User: My target is a BRO family protein from Bacteroidales: MKRGTIIIEPNRIAVVLSSDGTVWMTVEEIASIFHVTGVSVERHIAKLFSECELDKRKVRTEQSTMRNGRRYVAEYYNLDMIIALCFRINTPSSKAFRRWITEQVVRAIRTRPTIPIVLQIHSHISQAN

My starting antibody Fv is: VH: QVQLQESGPGLVKPSETLSLTCTVSGFVSYLYEWHWVRQAPGKGLEWLGVITYFGKTNYNTPFTSRLTISVDTSKNQFSLKLSSVTAADTAVYYCAREYSSGFDHWGQGTLVTVSS VL: EIVLTQSPDFQSVTPKEKVTITCRASQSVKNYLHWYQQKPDQSPKLLIKHASLLQSGIPSRFSGSGSGTDFTLTINSLEAEDAATYYCQQDYEDPYTFGQGTKLEIK

Folding the sequences together gives this model.
């Protein structure tokens, strides 16, 4: 399955979608594009889950991979998580990516038929119990 | 390699507070979530609750008024307190790790008996 | 909350035979269904995540299938060491729940 990729270079930013319309990246791959450590990425992911900003069931998946005849289980995070991370991580590449994302969203809103914007607040309510 | 170890009193009197600590050794990640699960003698497994590295908890519904889970990241420990115990709380208590999904590491379990 | 009902509650099985254990959820859990093995006086051991993902160190005779509400754990050629109680567990929504368990004995 093609997982997609994100390209952040001085002269271009691009998102190549996976076969299921997102991007699936490991912590190490995310750390690489934003020029931070994997531990830093893990900390931001964990904080996003702890604050109920993202639902881990929607943004994370596991797959088996084979390397040198051994089975490994790898975790992948989708584009929703990568976008959330680019607003939490503070590096030149994350700043460039979130500006580019903002431009794409504004352009998409401007060129679409009128669609109501719906704010969904769901995970925070369940924590109160 | 991650290892979990439960500790605490094996006998608790009715109406008192059951208190347990899970000590975690080995590699620890911000992404690990720490669970308590119990098993009454001869019965199945019952999920009690979870705590994150940042102290966010979620408890199984019957326990929301009696259960407190806490974490001490400086000691790599997380704790369970269950107040107002009865004989129905007699069980083996397990701590467990969730890395992504599923409980991939468990403590050996500790039997807590509620008896006068 | 999501109730998981396992079948059968108990099964006595001849070595080398195929064993099938089912788990039915009261509503869809997609693939957020996991299987555990618990031998007497031991902690549970994770066998399978997400219905079908066999965990490292688990023998290949174990397999899982299903999605939504109906799930199956299969042991293709039962070994004596497989005598245990087996639990399914969902983490699709809170609270996490377990099936009631299926006890396997070896004839």
């Amino acid at each position: 399955m093609k997982r997609g990729t994100i390209i952040i270079e001085p002269n271009r930013i691009a998102v190549v979608l996976s076969s299921d319309g997102t991007v699936w990246m490991t912590v190490e791959e995310i750390a690489s594009i934003f020029h931070v450590t994997g531990v830093s990425v893990e900390r931001h992911i964990a904080k996003l889950f702890s604050e109920c900003e993202l639902d881990k069931r929607k943004v994370r998946t596991e797959q088996s991979t084979m390397r040198n005849g051994r089975r490994y289980v790898a975790e992948y995070y989708n584009l929703d998580m990568i976008i959330a991370l680019c607003f939490r991580i503070n590096t030149p590449s994350s700043k460039a990516f979130r500006r580019w994302i903002t431009e794409q969203v504004v352009r998409a809103i401007r060129t679409r038929p009128t669609i109501p914007i719906v704010l969904q607040i769901h995970s925070h309510i369940s924590q109160a119990n | 390699q991650v290892q979990l170890q439960e500790s605490g009193p094996g006998l608790v009197k009715p109406s008192e507070t059951l208190s347990l600590t899970c000590t975690v050794s080995g590699f620890v990640s911000y992404l690990y979530e720490w669970h308590w699960v119990r098993q009454a003698p001869g019965k199945g497994l019952e999920w009690l609750g979870v705590i994150t590295y940042f102290g966010k908890t979620n408890y199984n519904t019957p326990f929301t008024s009696r259960l407190t889970i806490s974490v001490d990241t400086s000691k790599n420990q997380f704790s369970l307190k269950l107040s107002s115990v009865t004989a129905a709380d007699t069980a083996v208590y397990y701590c467990a790790r969730e890395y992504s999904s599923g409980f991939d590491h468990w403590g050996q379990g500790t039997l807590v008996t509620v008896s006068s | 909350e999501i109730v998981l009902t396992q079948s059968p509650d108990f099964q006595s099985v001849t070595p080398k035979e195929k064993v099938t254990i089912t788990c039915r959820a009261s509503q869809s859990v997609k693939n957020y269904l996991h299987w555990y093995q618990q031998k007497p006086d031991q902690s549970p051991k994770l066998l399978i995540k997400h219905a079908s993902l066999l965990q490292s160190g688990i023998p290949s005779r174990f397999s899982g299938s299903g999605s939504g509400t109906d799930f199956t754990l299969t042991i293709n050629s039962l070994e004596a060491e497989d005598a245990a109680t087996y639990y399914c567990q969902q983490d699709y929504e809170d609270p996490y729940t377990f099936g009631q368990g299926t006890k396997l004995e070896i004839k």

How does it sit?

Model: The heavy chain (HC) covers the target helix around Glu42 to Ser50 and reaches strand residues Arg60, Glu62 and Glu75. The light chain (LC) surrounds Arg57 and also meets Glu62. Binder residues carry HC or LC, target residues have no prefix, and numbering is sequential along each chain. All structures and binding changes are computed, with no measurement to confirm them.

User: I'm deciding whether to order the HC Tyr99 to Arg candidate. The Tyr rests against Glu75. Does the candidate bind the target better or worse than the starting design?

Model: Better, by prediction, so this becomes the parent. Arg forms salt bridges with Glu42 and Glu75, probably suiting this acidic patch better than a neutral ring.

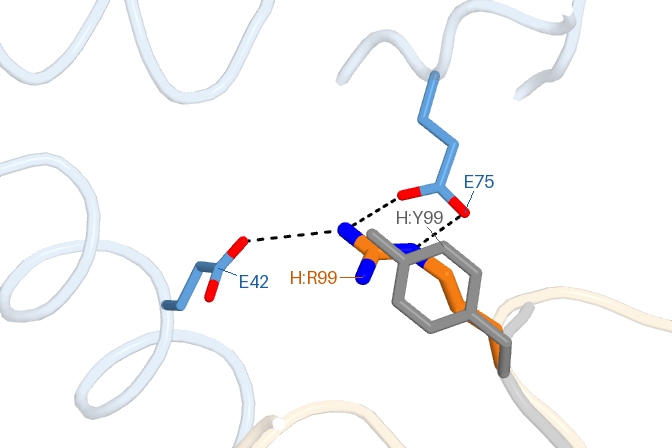
HC Tyr99 to Arg near Glu42 and Glu75, with the old side chain gray, the new orange and target residues blue. Only one of the repeated predictions is pictured each time, with dashes for its possible hydrogen bonds; the discussion ignores those that don't recur across predictions.

User: Would you keep HC Arg99 back to Tyr, plus LC Tyr92 to Glu, where the backbone bonds to Arg57?

Model: Drop it; predicted binding suffers. The Arg57 bond survives, so the lost salt bridges are the likelier cause.

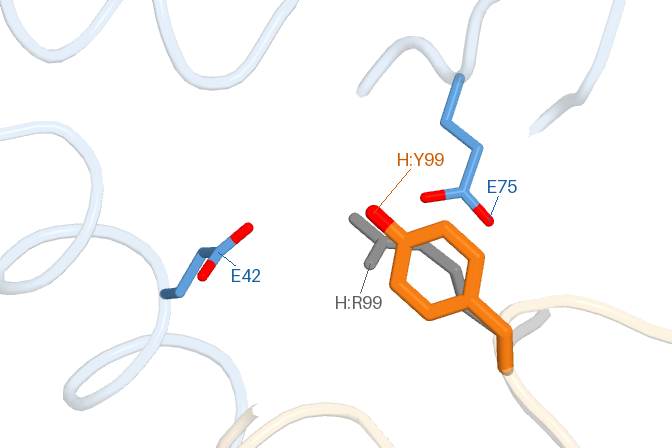
HC Arg99 to Tyr near Glu42 and Glu75.

User: HC Ser100 hydrogen-bonds to Arg60, Glu62 and Glu75. Does Met help or harm?

Model: Neither, really, as modelled. Met lies against Phe49, Lys56 and Arg60, perhaps offsetting the lost polar contacts.

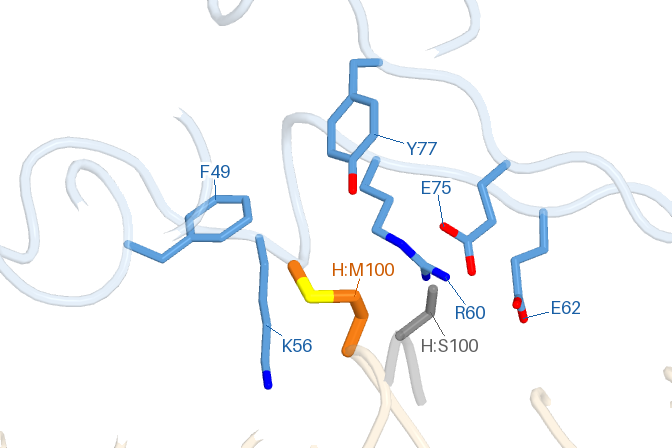
HC Ser100 to Met near Phe49, Lys56 and Arg60.

User: Would HC Tyr53 to Leu, HC Phe54 to Asn, HC Ser100 to Val and LC Tyr32 to Asn strengthen the grip? HC Tyr53 has no steady partner, HC Phe54 covers the helix, and LC Tyr32 holds Arg57.

Model: No, the predicted grip is far weaker. Both asparagines only graze the target, suggesting that the rings they replace matter.

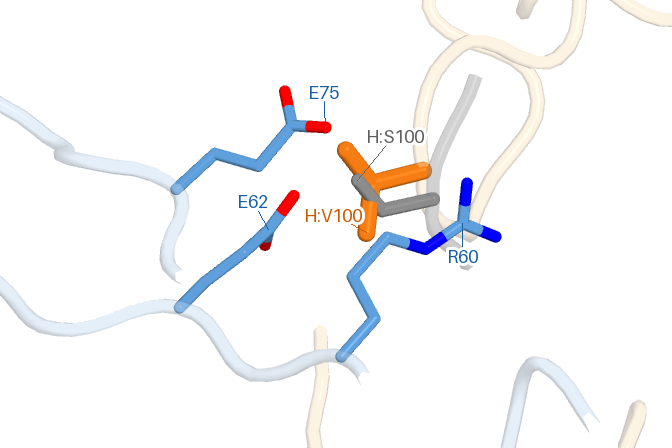
HC Ser100 to Val near Arg60, Glu62 and Glu75.

User: Is HC Ser100 to Val alone weaker or stronger?

Model: Roughly equal, by prediction. Val meets Phe49, Lys56 and Arg60, as Met does. The previous loss therefore probably involves the other swaps.

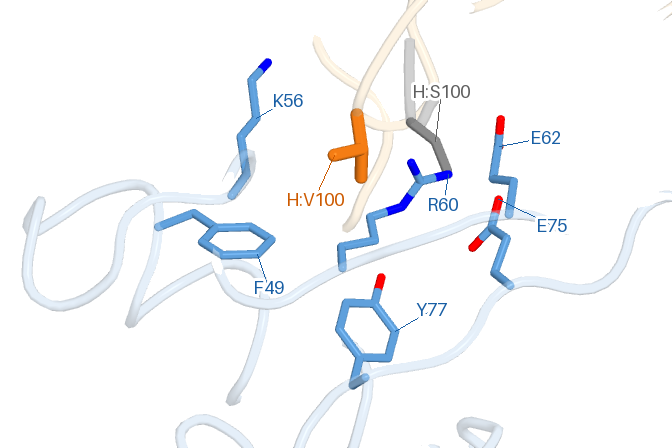
HC Ser100 to Val near Phe49, Lys56 and Arg60.

User: HC Ser29 bonds to Glu42, and LC Tyr92 to Arg57. Is a candidate with Asn and Pro, respectively, better or worse?

Model: Worse; computed binding drops. Asn retains its bond, but Pro loses the Arg57 backbone bond, possibly by constraining the loop.

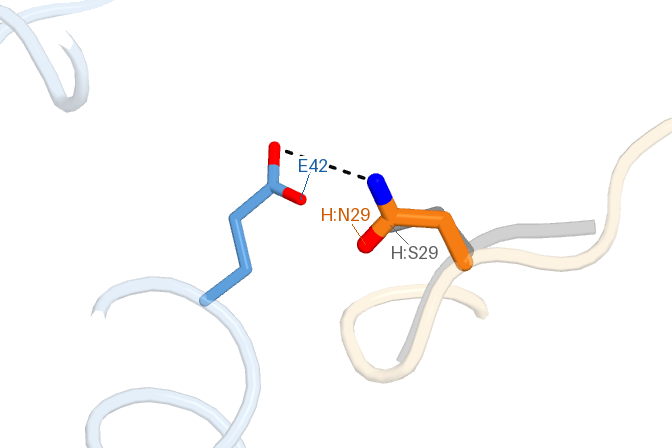
HC Ser29 to Asn near Glu42.

User: Would you keep HC Phe54 to Val with LC Leu53 to Ile? The Phe spans Arg43, Ala46, Lys47 and Ser50; the Leu brushes Ser64.

Model: Drop it; modelled binding suffers. Ile behaves like Leu, but Val only skims Ser50, apparently too short to cover the helix.

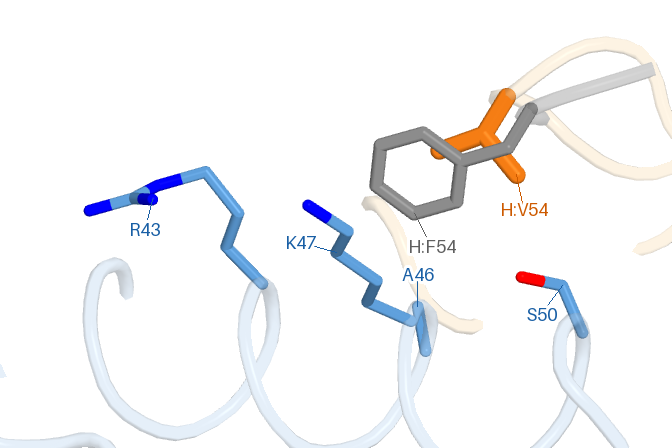
HC Phe54 to Val near Arg43, Ala46, Lys47 and Ser50.

User: HC Tyr30 leans on Arg43, and LC Tyr32 bonds to Arg57's backbone. Does swapping them to Asn and Trp, respectively, help or harm?

Model: It harms predicted binding greatly. Both still touch their partners, but that backbone bond disappears and other contacts shift. Either swap could be responsible.

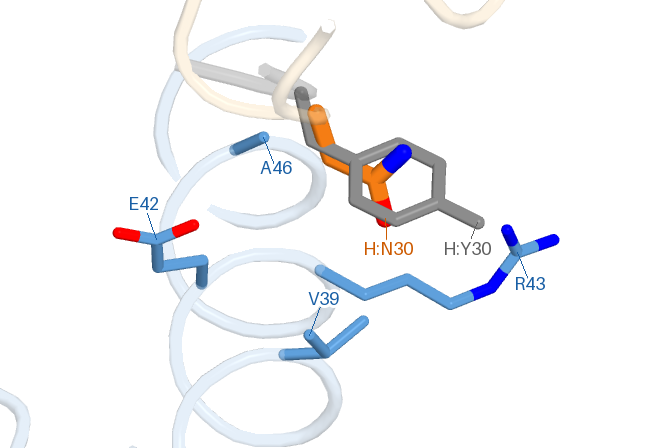
HC Tyr30 to Asn near Val39 and Arg43.

User: LC Glu93 grazes Arg57. Would Arg strengthen the grip?

Model: No, computed binding stays roughly level. Arg also makes little contact, which may be why reversing the charge is tolerated.

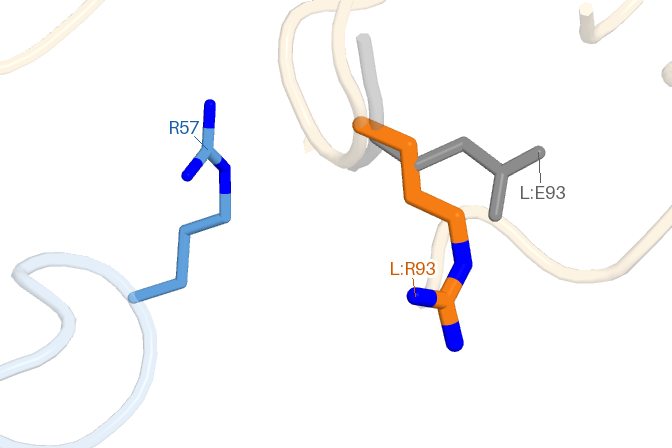
LC Glu93 to Arg near Arg57.

User: Take HC Tyr30 to Gln, HC Lys56 to Ser, HC Ser101 to Asn and LC Asp91 to Gln. The originals meet Arg43, Ser50, nothing steadily and Arg57, respectively. Weaker or stronger?

Model: Far weaker, the prediction says. The candidate cannot be placed reliably on the target, so contacts offer no explanation.

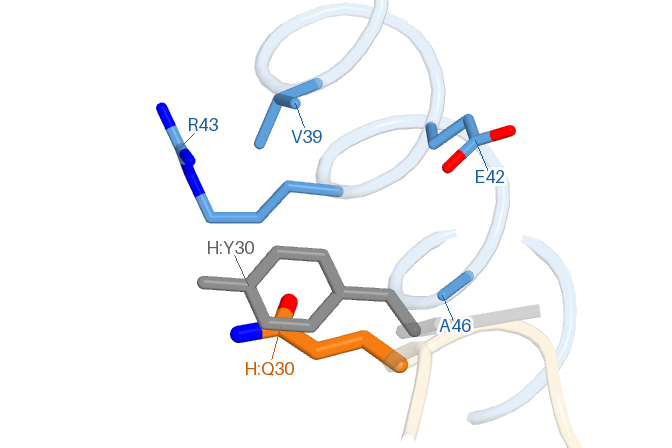
HC Tyr30 to Gln near Val39 and Arg43.

User: I'm considering ordering HC Ser100 to Ala with LC Tyr92 to Gln. The Ser bonds to the strands, the Tyr to Arg57. Better or worse?

Model: Better; predicted binding improves, and both swaps join the parent. Ala's backbone bonds to Lys56, as does LC Tyr96, while Gln retains the Arg57 bond. A small side chain may let the heavy loop resettle, though neither swap is isolated.

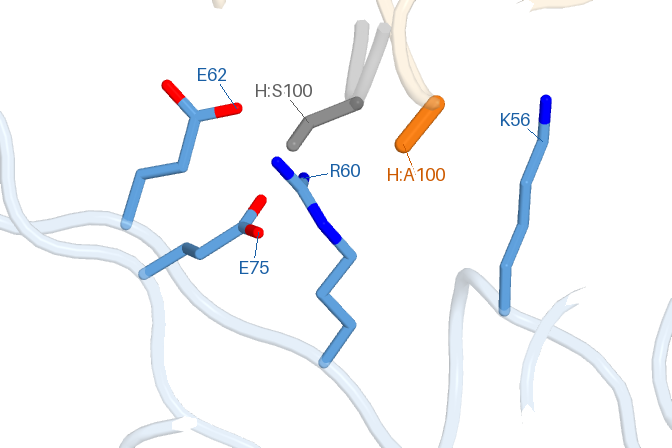
HC Ser100 to Ala near Lys56 and Arg60.

User: Would you keep HC Thr52 to Asp, LC Tyr32 to Phe, LC His50 to Ala and LC Gln55 to Met? The first two bond to Ser50 and Arg57; the others brush Glu62 and Arg71.

Model: Keep it; modelled binding improves, making this the parent. Asp still bonds to Ser50, Phe lies against Arg57 without the hydrogen bond, and Ala has no steady partner. Met's backbone bonds to Arg71, and HC Ser101 to Glu62. Those additions may explain the gain, but no single swap earns the credit.

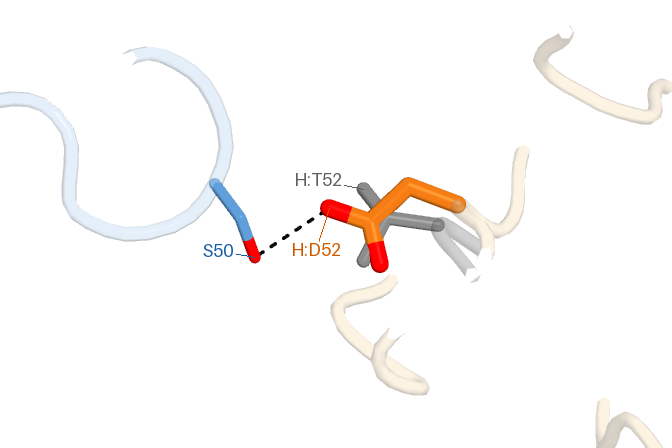
HC Thr52 to Asp near Ser50.

User: LC Ala50 sits free and LC Glu93 skims Arg57. Does swapping them to His and Arg, respectively, help or harm?

Model: Neither, by prediction. His touches Glu62 while HC Glu33 loses its salt bridge to Lys56, possibly an even trade.

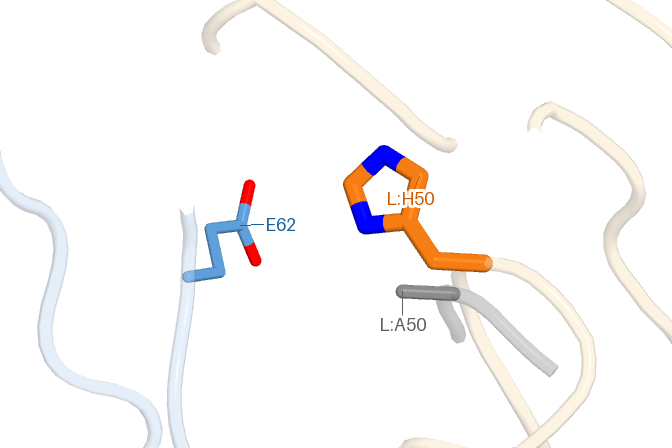
LC Ala50 to His near Glu62.

User: LC Gln92 bonds to Arg57. Would Glu tighten the grip?

Model: No, expected binding stays about where it is. The bond persists, presumably because it uses the backbone.

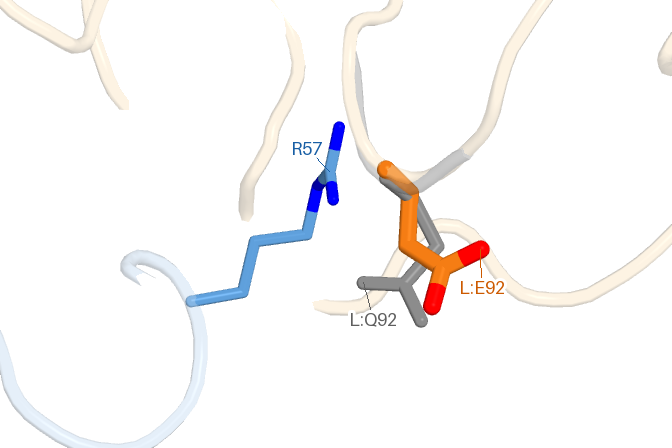
LC Gln92 to Glu near Arg57.

User: HC Phe54 covers the helix, and HC Ala100 touches Arg60, Glu62 and Glu75. With Asn and Val, respectively, is binding weaker or stronger?

Model: Weaker, as computed. Val preserves Ala's contacts while Asn reaches only Ser50, again implicating the missing ring.

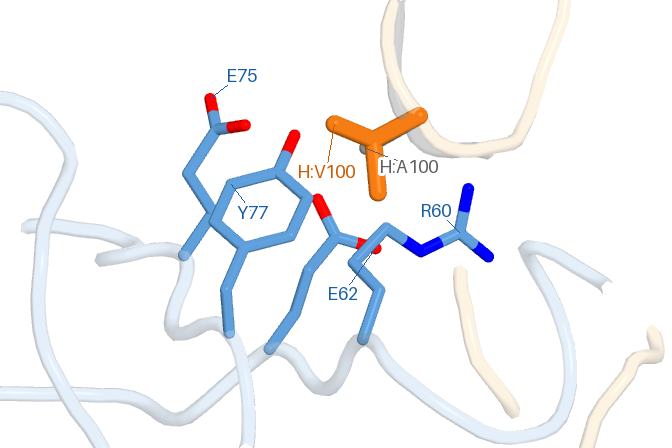
HC Ala100 to Val near Arg60, Glu62 and Glu75.

User: Consider HC Ser29 to Lys, HC Leu31 to Asn, HC Ser101 to Asn and LC Met55 to Trp. The Leu nestles against Glu42, Ile45 and Ala46; the others bond to Glu42, Glu62 and Arg71, respectively. Better or worse?

Model: Worse; predicted binding drops. Those bonds vanish and HC Asn31 hardly reaches the helix, so several losses may contribute.

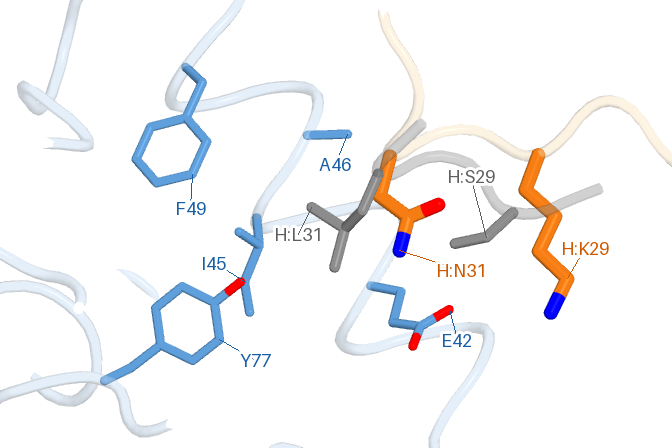
HC Leu31 to Asn and HC Ser29 to Lys near Glu42, Ile45 and Ala46.

User: HC Tyr30 lies against Val39 and Arg43. Would you keep a swap to Trp?

Model: Either way; modelled binding is about the same, so the parent stays. Trp retains the Arg43 contact, and its extra bulk seems to add nothing.

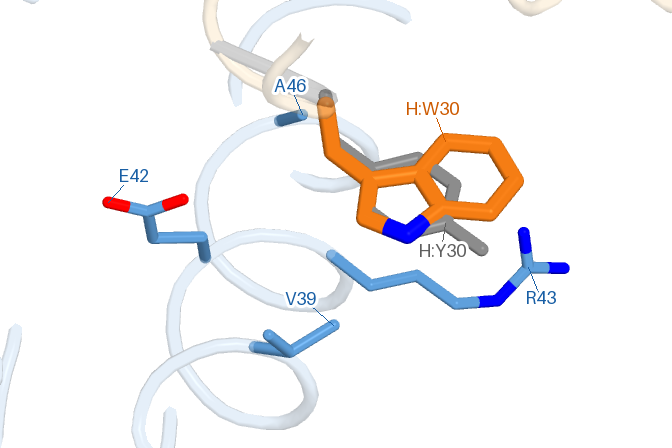
HC Tyr30 to Trp near Val39 and Arg43.

User: Which design is best overall?

Model: The current parent, predicted to bind far better than the start. It carries HC Asp52, Arg99 and Ala100, with LC Phe32, Ala50, Met55 and Gln92: VH: QVQLQESGPGLVKPSETLSLTCTVSGFVSYLYEWHWVRQAPGKGLEWLGVIDYFGKTNYNTPFTSRLTISVDTSKNQFSLKLSSVTAADTAVYYCARERASGFDHWGQGTLVTVSS VL: EIVLTQSPDFQSVTPKEKVTITCRASQSVKNFLHWYQQKPDQSPKLLIKAASLLMSGIPSRFSGSGSGTDFTLTINSLEAEDAATYYCQQDQEDPYTFGQGTKLEIK

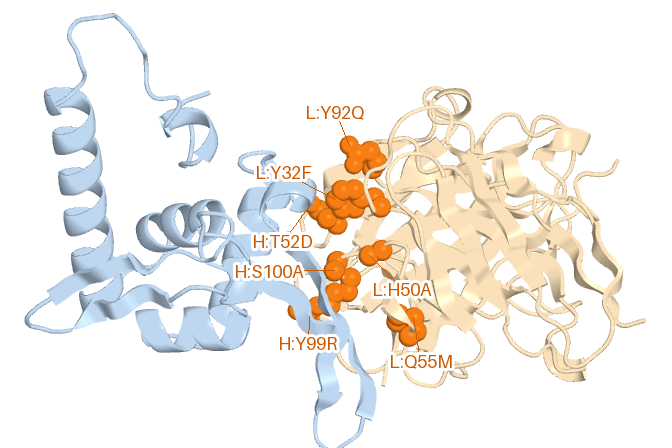
The final complex, with the target pale blue, the binder pale orange and changed side chains as orange spheres.

User: What does this target want from a binder?

Model: The predictions most clearly favor Arg at HC 99, pairing with Glu42 and Glu75. Combined swaps suggest keeping hydrophobic cover on the helix from HC Phe54 and HC Leu31, an aromatic at HC 30, and Phe or Tyr at LC 32 against Arg57. The best model also has small polar residues at HC 29, 52 and 101, light-chain backbone bonds to Arg71, and salt bridges from HC Glu33 to Lys56, LC Asp94 to Arg57 and LC Lys49 to Glu62.

HC 100 and LC 93 tolerate change, and LC 92 accepts Gln or Glu. The predictions disfavor candidates that shrink the rings at HC 30, HC 54 or LC 32, or put Trp at LC 32 or Pro at LC 92, though each of those swaps appears only alongside others.